# Replacements in a minibinder against Nitrospiria phosphoglycolate phosphatase

The binder covered a surface of phosphoglycolate phosphatase from Nitrospiria that had two main parts. Helices near the target's N-terminus offered a mixture of nonpolar and amide side chains, while a loop much later in its sequence offered an aspartate and a cluster of arginines. The binder itself was a 71-residue minibinder with three helices and a short C-terminal tail.

Target sequence: MIACVAFDFDGTLVDSNQVKVQSFYEIVEDYDPSGCTVTEVLQRCSKKDRYGITRELAREFMAKGLIPPQPDAGIVGLEWAETYTATCETAIARSPEVPGASGILSWLLNEGIPLYINSRTPTEPLNRLVALRDLTHFFSGVYGAPASKLENLRHIQELTQAKPDEMLFVGDSEDDRKAADELGCHFAGVIFGDTRRFRQIPSLHVTNLEELRAIVKNLQEKRNDLTPNHWASKLRF

Starting binder sequence: GLTPEEFEALLQAKAAKVRALIDEADDNADEDSEESVDEIEYRTIAEYNKKQGIEGRLGRQLFIVLYSSNV

Modelled complex:
Amino acid sequence: MIACVAFDFDGTLVDSNQVKVQSFYEIVEDYDPSGCTVTEVLQRCSKKDRYGITRELAREFMAKGLIPPQPDAGIVGLEWAETYTATCETAIARSPEVPGASGILSWLLNEGIPLYINSRTPTEPLNRLVALRDLTHFFSGVYGAPASKLENLRHIQELTQAKPDEMLFVGDSEDDRKAADELGCHFAGVIFGDTRRFRQIPSLHVTNLEELRAIVKNLQEKRNDLTPNHWASKLRF
Amino acid sequence: GLTPEEFEALLQAKAAKVRALIDEADDNADEDSEESVDEIEYRTIAEYNKKQGIEGRLGRQLFIVLYSSNV
């Protein structure tokens, strides 16, 4: 039986991964119109969040003389992180949904399954994006940075009192899969287009979010195969 | 210059080639060497672009497509 479903946001509900990367180029376009310096920094910052990336951008831009020397690259980095966040928010608000996102959210809500967002986007802009896209009413909780994906899943587990095998996390990256594996909950990977976001293709995966209907039904049926289904109807909220 | 459609086709052809090279590099990587999939991919992209002389708009857009698929 599935007691709750958590979703990543970018690349999972909204087709926003490219605009998030493009936003790093946009915030410094006046200083790096070719984008060559941004590309160099991104290549060596694969494990950093937006704050780590913009700090490194500031350092590199000063080192190359692309901006005037500053006393503290960290100050410039924080300013660029704020600009990045605003730039991303605008671009993400206008991004198309991942195919099937609206349909699956409506279906899950109608099934009475509590839904959550678990994202690396900072919580305040995440809440604004969810509201701007008219998605607030689907979710019982919206959780972003600074907490990790795993910390957010543990928080959801505590709130719902769900066993790990009663939780499903839907995400598009290895970070999502690792968090689900560490908690011990079910994971479904979102794979569309030519993506290498997983080391191995997850055993549960979709190319259209409507496919999650079958995954959720199968997880509920396996849990209930040997038991009369009376109590399952009581879980429809 | 290329039309937007011709540029997109070129971009996708290059992305597919790099993806195949990434798959080869990933298969050849030392198992559990602590090098992440991301690190292998970025090194492979950089090497491809250098070997092919890819720069400018094509280089930027190729990186964005592959990087966003990776993260």
């Amino acid at each position: 039986m599935i007691a709750c479903v958590a979703f990543d946001f970018d690349g999972t509900l909204v087709d926003s991964n490219q605009v998030k990367v493009q936003s790093f180029y946009e915030i410094v376009e006046d200083y790096d119109p070719s984008g060559c310096t941004v590309t160099e920094v991104l290549q060596r910052c694969s494990k950093k969040d937006r704050y780590g990336i913009t700090r490194e951008l500031a350092r590199e831009f000063m080192a190359k003389g692309l901006i005037p020397p500053q006393p503290d690259a960290g100050i410039v980095g924080l300013e660029w992180a704020e600009t990045y966040t605003a730039t991303c928010e605008t671009a993400i608000a206008r991004s198309p949904e991942v195919p099937g996102a609206s349909g699956i959210l409506s279906w899950l809500l109608n099934e009475g399954i509590p839904l959550y967002i678990n994202s690396r986007t900072p919580t305040e802009p995440l809440n604004r994006l969810v509201a701007l896209r008219d998605l607030t009413h689907f979710f019982s909780g919206v959780y972003g940075a600074p907490a990790s994906k795993l910390e957010n899943l543990r928080h959801i587990q505590e709130l719902t009192q769900a066993k790990p095998d009663e939780m499903l996390f839907v995400g598009d990256s290895e970070d999502d899969r690792k968090a689900a594996d560490e908690l011990g909950c079910h994971f479904a990977g979102v794979i569309f287009g030519d993506t290498r976001r997983f080391r191995q293709i997850p055993s549960l995966h979709v190319t259209n979010l409507e496919e999650l209907r079958a995954i959720v039904k199968n997880l509920q049926e396996k849990r209930n195969d040997l038991t009369p289904n009376h109590w399952a109807s009581k879980l429809r909220f | 210059g290329l039309t937007p459609e011709e540029f997109e086709a070129l971009l996708q052809a290059k992305a597919a080639k790099v993806r195949a090279l990434i798959d080869e590099a990933d298969d050849n990587a030392d198992e559990d060497s602590e090098e992440s999939v991301d690190e292998i991919e970025y090194r492979t992209i950089a090497e491809y672009n250098k070997k092919q002389g890819i720069e400018g708009r094509l280089g930027r857009q190729l990186f964005i497509v592959l990087y966003s698929s990776n993260v």

All structures and outcomes described here were predicted by a model, and none was measured in an experiment. Each mutant was made from, and compared with, the best design up to that point, called the incumbent.

## R60G

The R60G mutant, altered in the binder's third helix, ranked lower than the starting design. Arg60 had rested against target Tyr25, and with glycine the binder could not be placed reliably. Glycine removes the side chain and tends to destabilize helices, so either effect may have contributed.

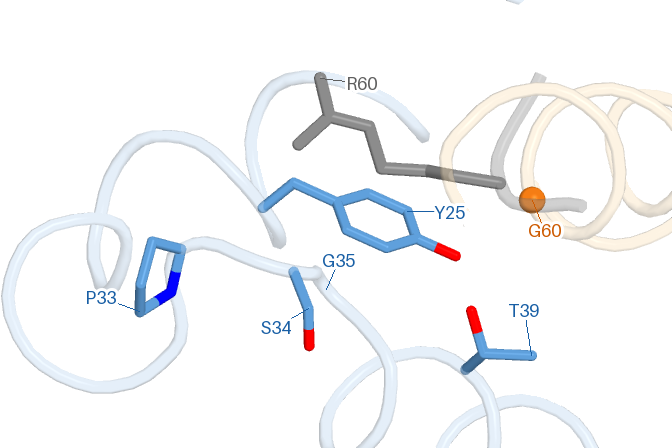
R60G is laid onto the earlier pose near target Tyr25 and Thr39, with the old side chain gray, the new residue orange and target residues blue. These views use one predicted model apiece and draw its polar contacts as dashes; the text goes by what most predictions agree on, which may be fewer bonds.

## R60E

Glutamate at the same position, R60E, also lowered predicted affinity. Again, no dependable binding arrangement emerged. Since glutamate is well suited to helices, the two mutants together suggested a need for something arginine supplied, perhaps its positive charge or its long reach to target Tyr25.

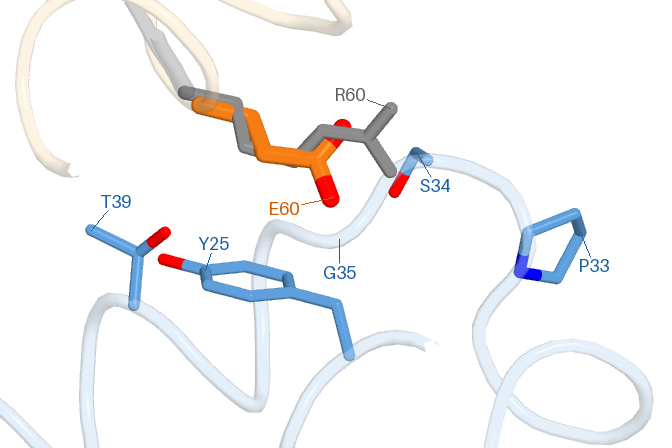
R60E is shown with target Tyr25, Pro33, Ser34, Gly35 and Thr39.

## Y42A

Predicted affinity increased greatly with Y42A, in the second helix, and this mutant became the incumbent. Tyr42 had lain against target Gln43 and Ser46, whereas alanine touched only Gln43. The binder shifted, so that its Val37 reached target Arg197 and Phe198 and the backbone of its Glu35 hydrogen-bonded to target Arg199.

In exchange, binder Ile64 and Tyr67 drew away from target Val21, and binder Arg19 lost its packing against target Arg196. The bulky tyrosine may have propped the second helix away from a better fit with the arginine-rich loop.

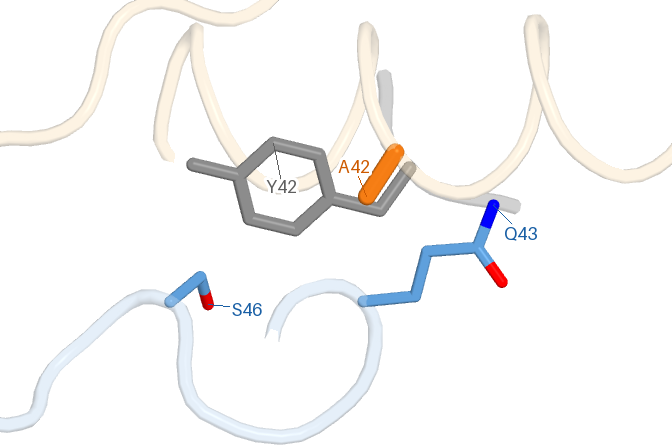
Y42A is shown beside target Gln43 and Ser46.

## S68E

The tail replacement S68E ranked far lower than the Y42A incumbent. Ser68 had touched target Arg197. Glutamate kept that contact, added a salt bridge and a backbone hydrogen bond to the same arginine, and reached target Asn17.

Elsewhere, however, binder Asp26 lost its salt bridge to target Arg196, binder Ile40 left target Arg199, and binder Ser69 lost its backbone hydrogen bond to Arg197. Accommodating the longer side chain probably cost more than the new ion pair returned.

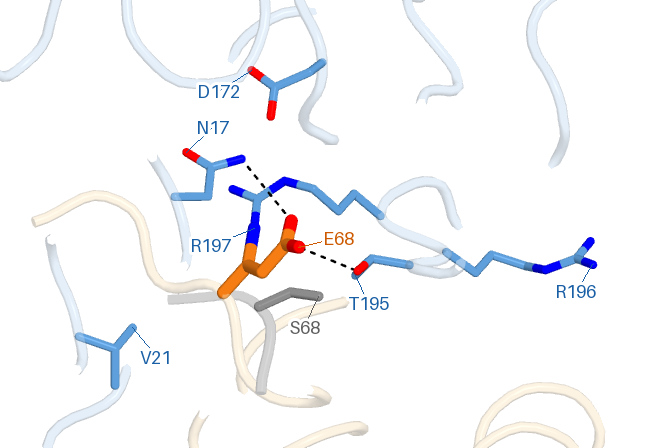
S68E is shown with nearby target residues, including Asn17, Thr195 and Arg197.

## N70D

N70D, further along the tail, was predicted to weaken binding. Asn70 had hydrogen-bonded to target Asp175. Aspartate formed salt bridges with target Lys149 and Arg197 and touched Arg120, but it also sat close to the target's acidic Asp8 and Asp175.

Binder Val71 gained a contact with target Ile53, while binder Val37 and Ile40 lost packing along the arginine-rich loop. A neutral amide, able to donate a hydrogen bond, plausibly suited this mixture of charges better than a carboxylate.

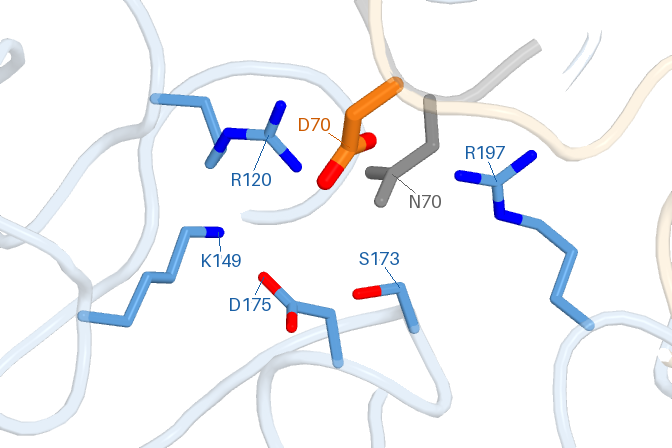
N70D is shown among target Arg120, Lys149, Ser173, Asp175 and Arg197.

## R19E

With R19E, a charge reversal in the first helix, predicted affinity was much lower. In the incumbent, Arg19 had only grazed target Asp194, Thr195 and Arg196. Glutamate brought a negative charge close to Asp194, and binder Val71 lost contact with target Asp49. Repulsion was the likely cause, since charges can interact without close packing.

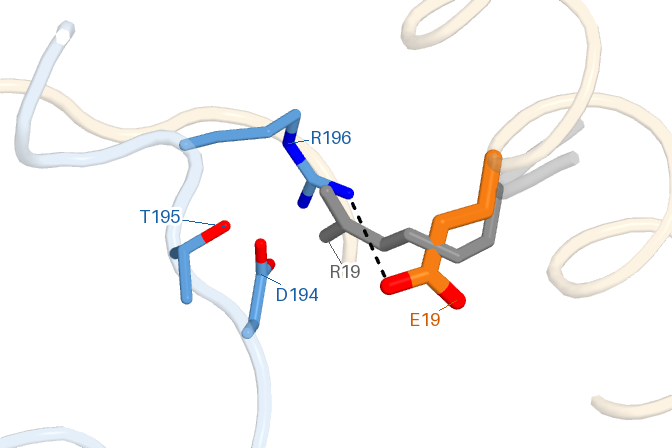
R19E is shown facing target Asp194, Thr195 and Arg196.

## F63M

The F63M mutant ranked higher, and this third-helix replacement was carried forward alongside Y42A. Phe63 had contacted target Val21, Thr39, Leu42 and Gln43, and methionine retained all but Val21. The contacts alone did not explain the gain, although a flexible nonpolar chain may have fitted this patch more easily than a rigid ring.

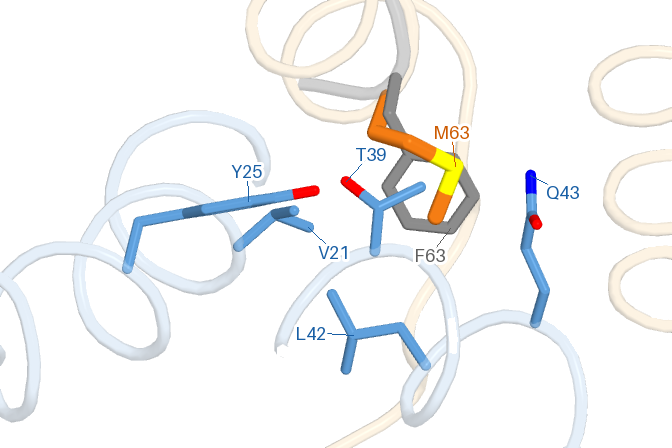
F63M is shown against target Val21, Tyr25, Thr39, Leu42 and Gln43.

## A29E

A29E, in the loop after the first helix, sharply decreased predicted affinity relative to the new incumbent. Alanine and glutamate each made only glancing contact with target Arg199, so the added charge earned no salt bridge. Binder Arg19 gained packing against target Arg196, but binder Asp27 lost its salt bridge to that residue. Another carboxylate may have unsettled this already acidic stretch of the binder.

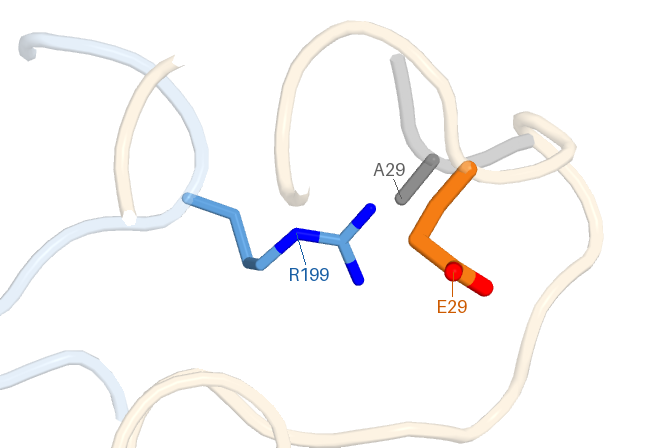
A29E is shown near target Arg199.

## I64Q

The third-helix replacement I64Q was predicted to weaken binding greatly. Ile64 had nestled among target Gln18, Gln22 and Tyr25, whereas the mutant had no reliably modelled position on the target. The site appeared to need a nonpolar side chain to cover the tyrosine ring and the carbon portions of the glutamines.

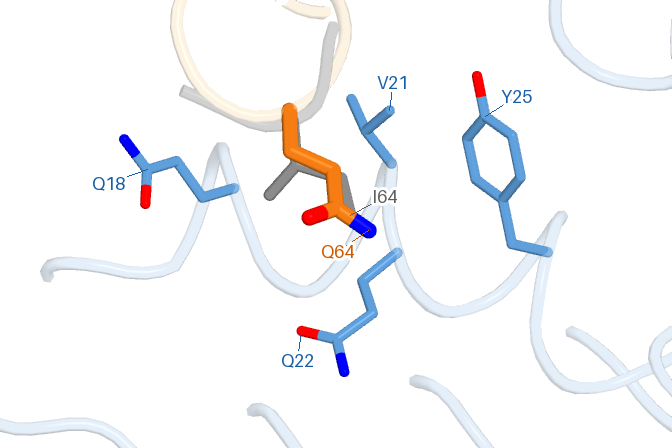
I64Q is shown with target Gln18, Val21, Gln22 and Tyr25.

## I45V

The I45V mutant, shorter by one carbon in a second-helix side chain, ranked far lower. Ile45 had just brushed target Gln43, and valine made no consistent target contact. The salt bridge from binder Asp27 to target Arg196 disappeared, as did the contacts of binder Val71 with target Asp49 and Arg50. So small a local difference hardly explained the penalty, but isoleucine may have helped hold the binder's helices in place.

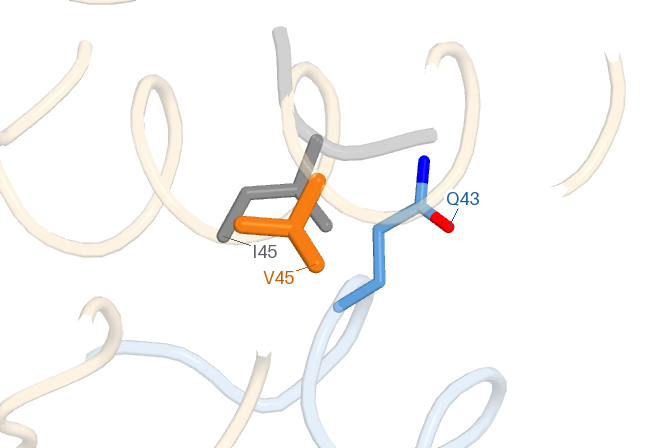
I45V is shown near target Gln43.

## S68Q

Predicted affinity was far lower with S68Q in the tail. Where serine had simply touched target Arg197, glutamine also hydrogen-bonded to it and reached target Thr195. Binder Ala46 and Tyr67 gained packing, but binder Glu34, Glu39 and Val71 lost contacts with target Lys47, Ser46 and Asp49, respectively. Both glutamate and glutamine had now fared poorly here, which pointed to size more than charge.

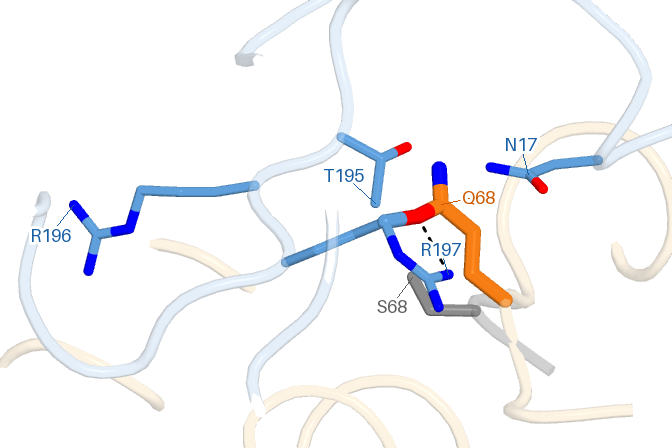
S68Q is shown with target Asn17, Thr195, Arg196 and Arg197.

## E39A

A large decrease in predicted affinity followed E39A in the second helix. Glu39 had packed against target Ser46 and formed a salt bridge with target Lys47, while alanine merely skimmed Ser46. Binder Ala46 gained contact with target Gln43, but binder Asp27 again lost its pairing with target Arg196. The glutamate's length and charge probably helped anchor the helix to the loop carrying Lys47.

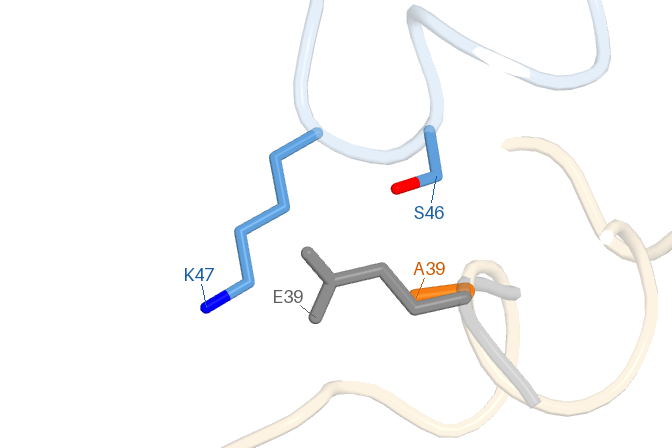
E39A is shown beside target Ser46 and Lys47.

## D26L

D26L, in the first helix, was predicted to strengthen binding and joined Y42A and F63M in the incumbent. Asp26 had formed salt bridges with target Arg196 and Arg199 and had lain against the latter. Leucine gave up the ion pairs and packed against both arginines.

Binder Ser33 gained a backbone hydrogen bond to Arg199, although binder Asp23 lost its salt bridge to Arg196 and binder Ile40 lost contact with Arg199. Arginine has a substantial nonpolar stem, and covering it may have been worth more than salt bridges that must compete with water.

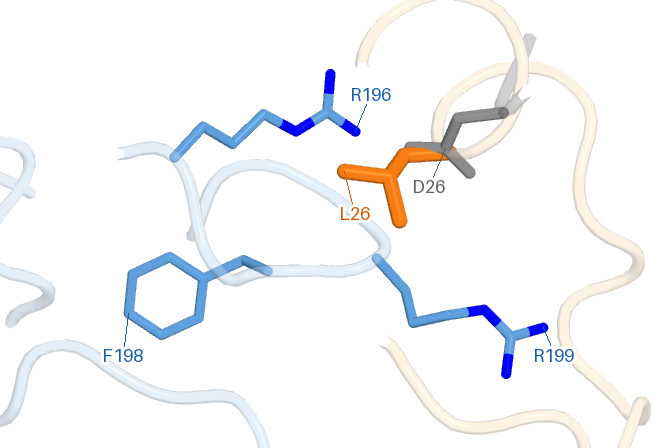
D26L is shown with target Arg196, Phe198 and Arg199.

## V65K

The V65K mutant, altered in the third helix, ranked about level with the incumbent and was not kept. Valine and lysine both had only marginal contact with target Gln18, suggesting that the added charge could stay in solvent.

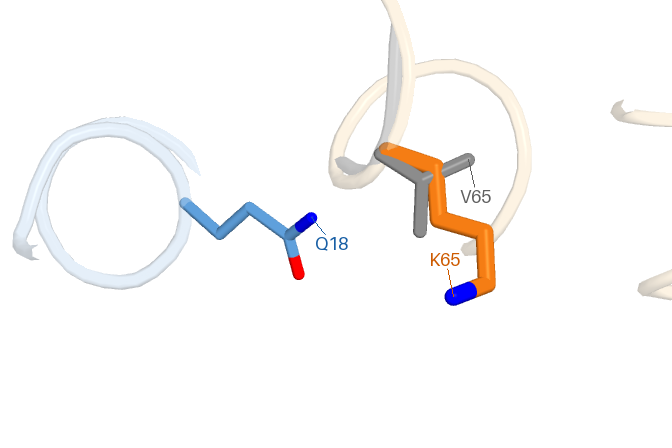
V65K is shown near target Gln18.

## V65E

V65E left predicted affinity essentially unchanged, and the incumbent stood. Like valine, glutamate scarcely reached target Gln18. Tolerance of either charge was consistent with a position on the rim of the interface.

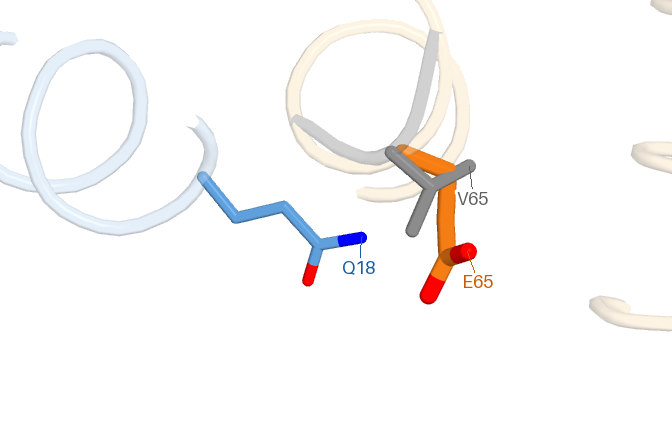
V65E is shown alongside target Gln18.

## Y42A, F63M and D26L together

The best design of the series carried Y42A, F63M and D26L. It ranked far higher than the starting design, and its interface was predicted with confidence.

Final binder sequence: GLTPEEFEALLQAKAAKVRALIDEALDNADEDSEESVDEIEARTIAEYNKKQGIEGRLGRQLMIVLYSSNV

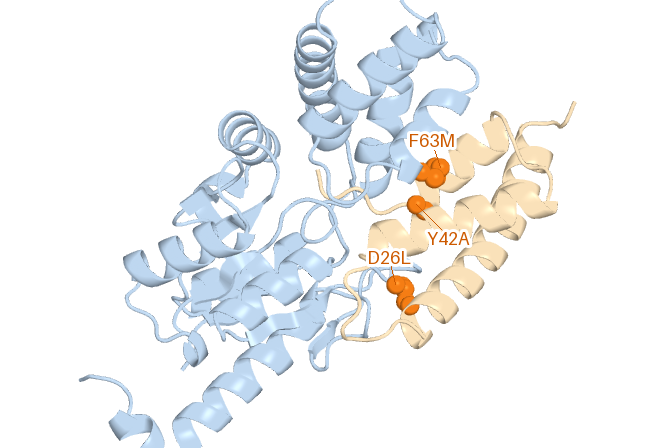
The whole final complex is shown with the target pale blue, the binder pale orange and the side chains introduced by Y42A, F63M and D26L as orange spheres.

On the target's helical patch, the predictions favored arginine at binder position 60, which finally lay against target Tyr25 and paired with target Glu29. They also favored nonpolar isoleucine at 64, flexible methionine at 63 and small alanine at 42, opposite target Gln43. Binder Glu39 was preferred to alanine beside target Ser46, although its salt bridge was absent from the final model.

At the target's arginine-rich loop, the favored design combined packing with polar contacts. Binder Leu26 and Val37 supplied nonpolar surface, binder Asp27 paired with target Arg196, and binder backbone groups hydrogen-bonded to target Arg197 and Arg199. In the binder's tail, small serine at 68 and neutral asparagine at 70 were preferred.

The predictions disfavored acidic residues at binder positions 19, 29, 60 and 70, glycine at 60, a bulky ring at 42, a polar amide at 64, longer side chains at 68 and the shortening of Ile45. Position 65 accepted either charge. Overall, they favored side chains that let the binder sit well on both parts of the surface over those that added a local salt bridge at the expense of contacts elsewhere.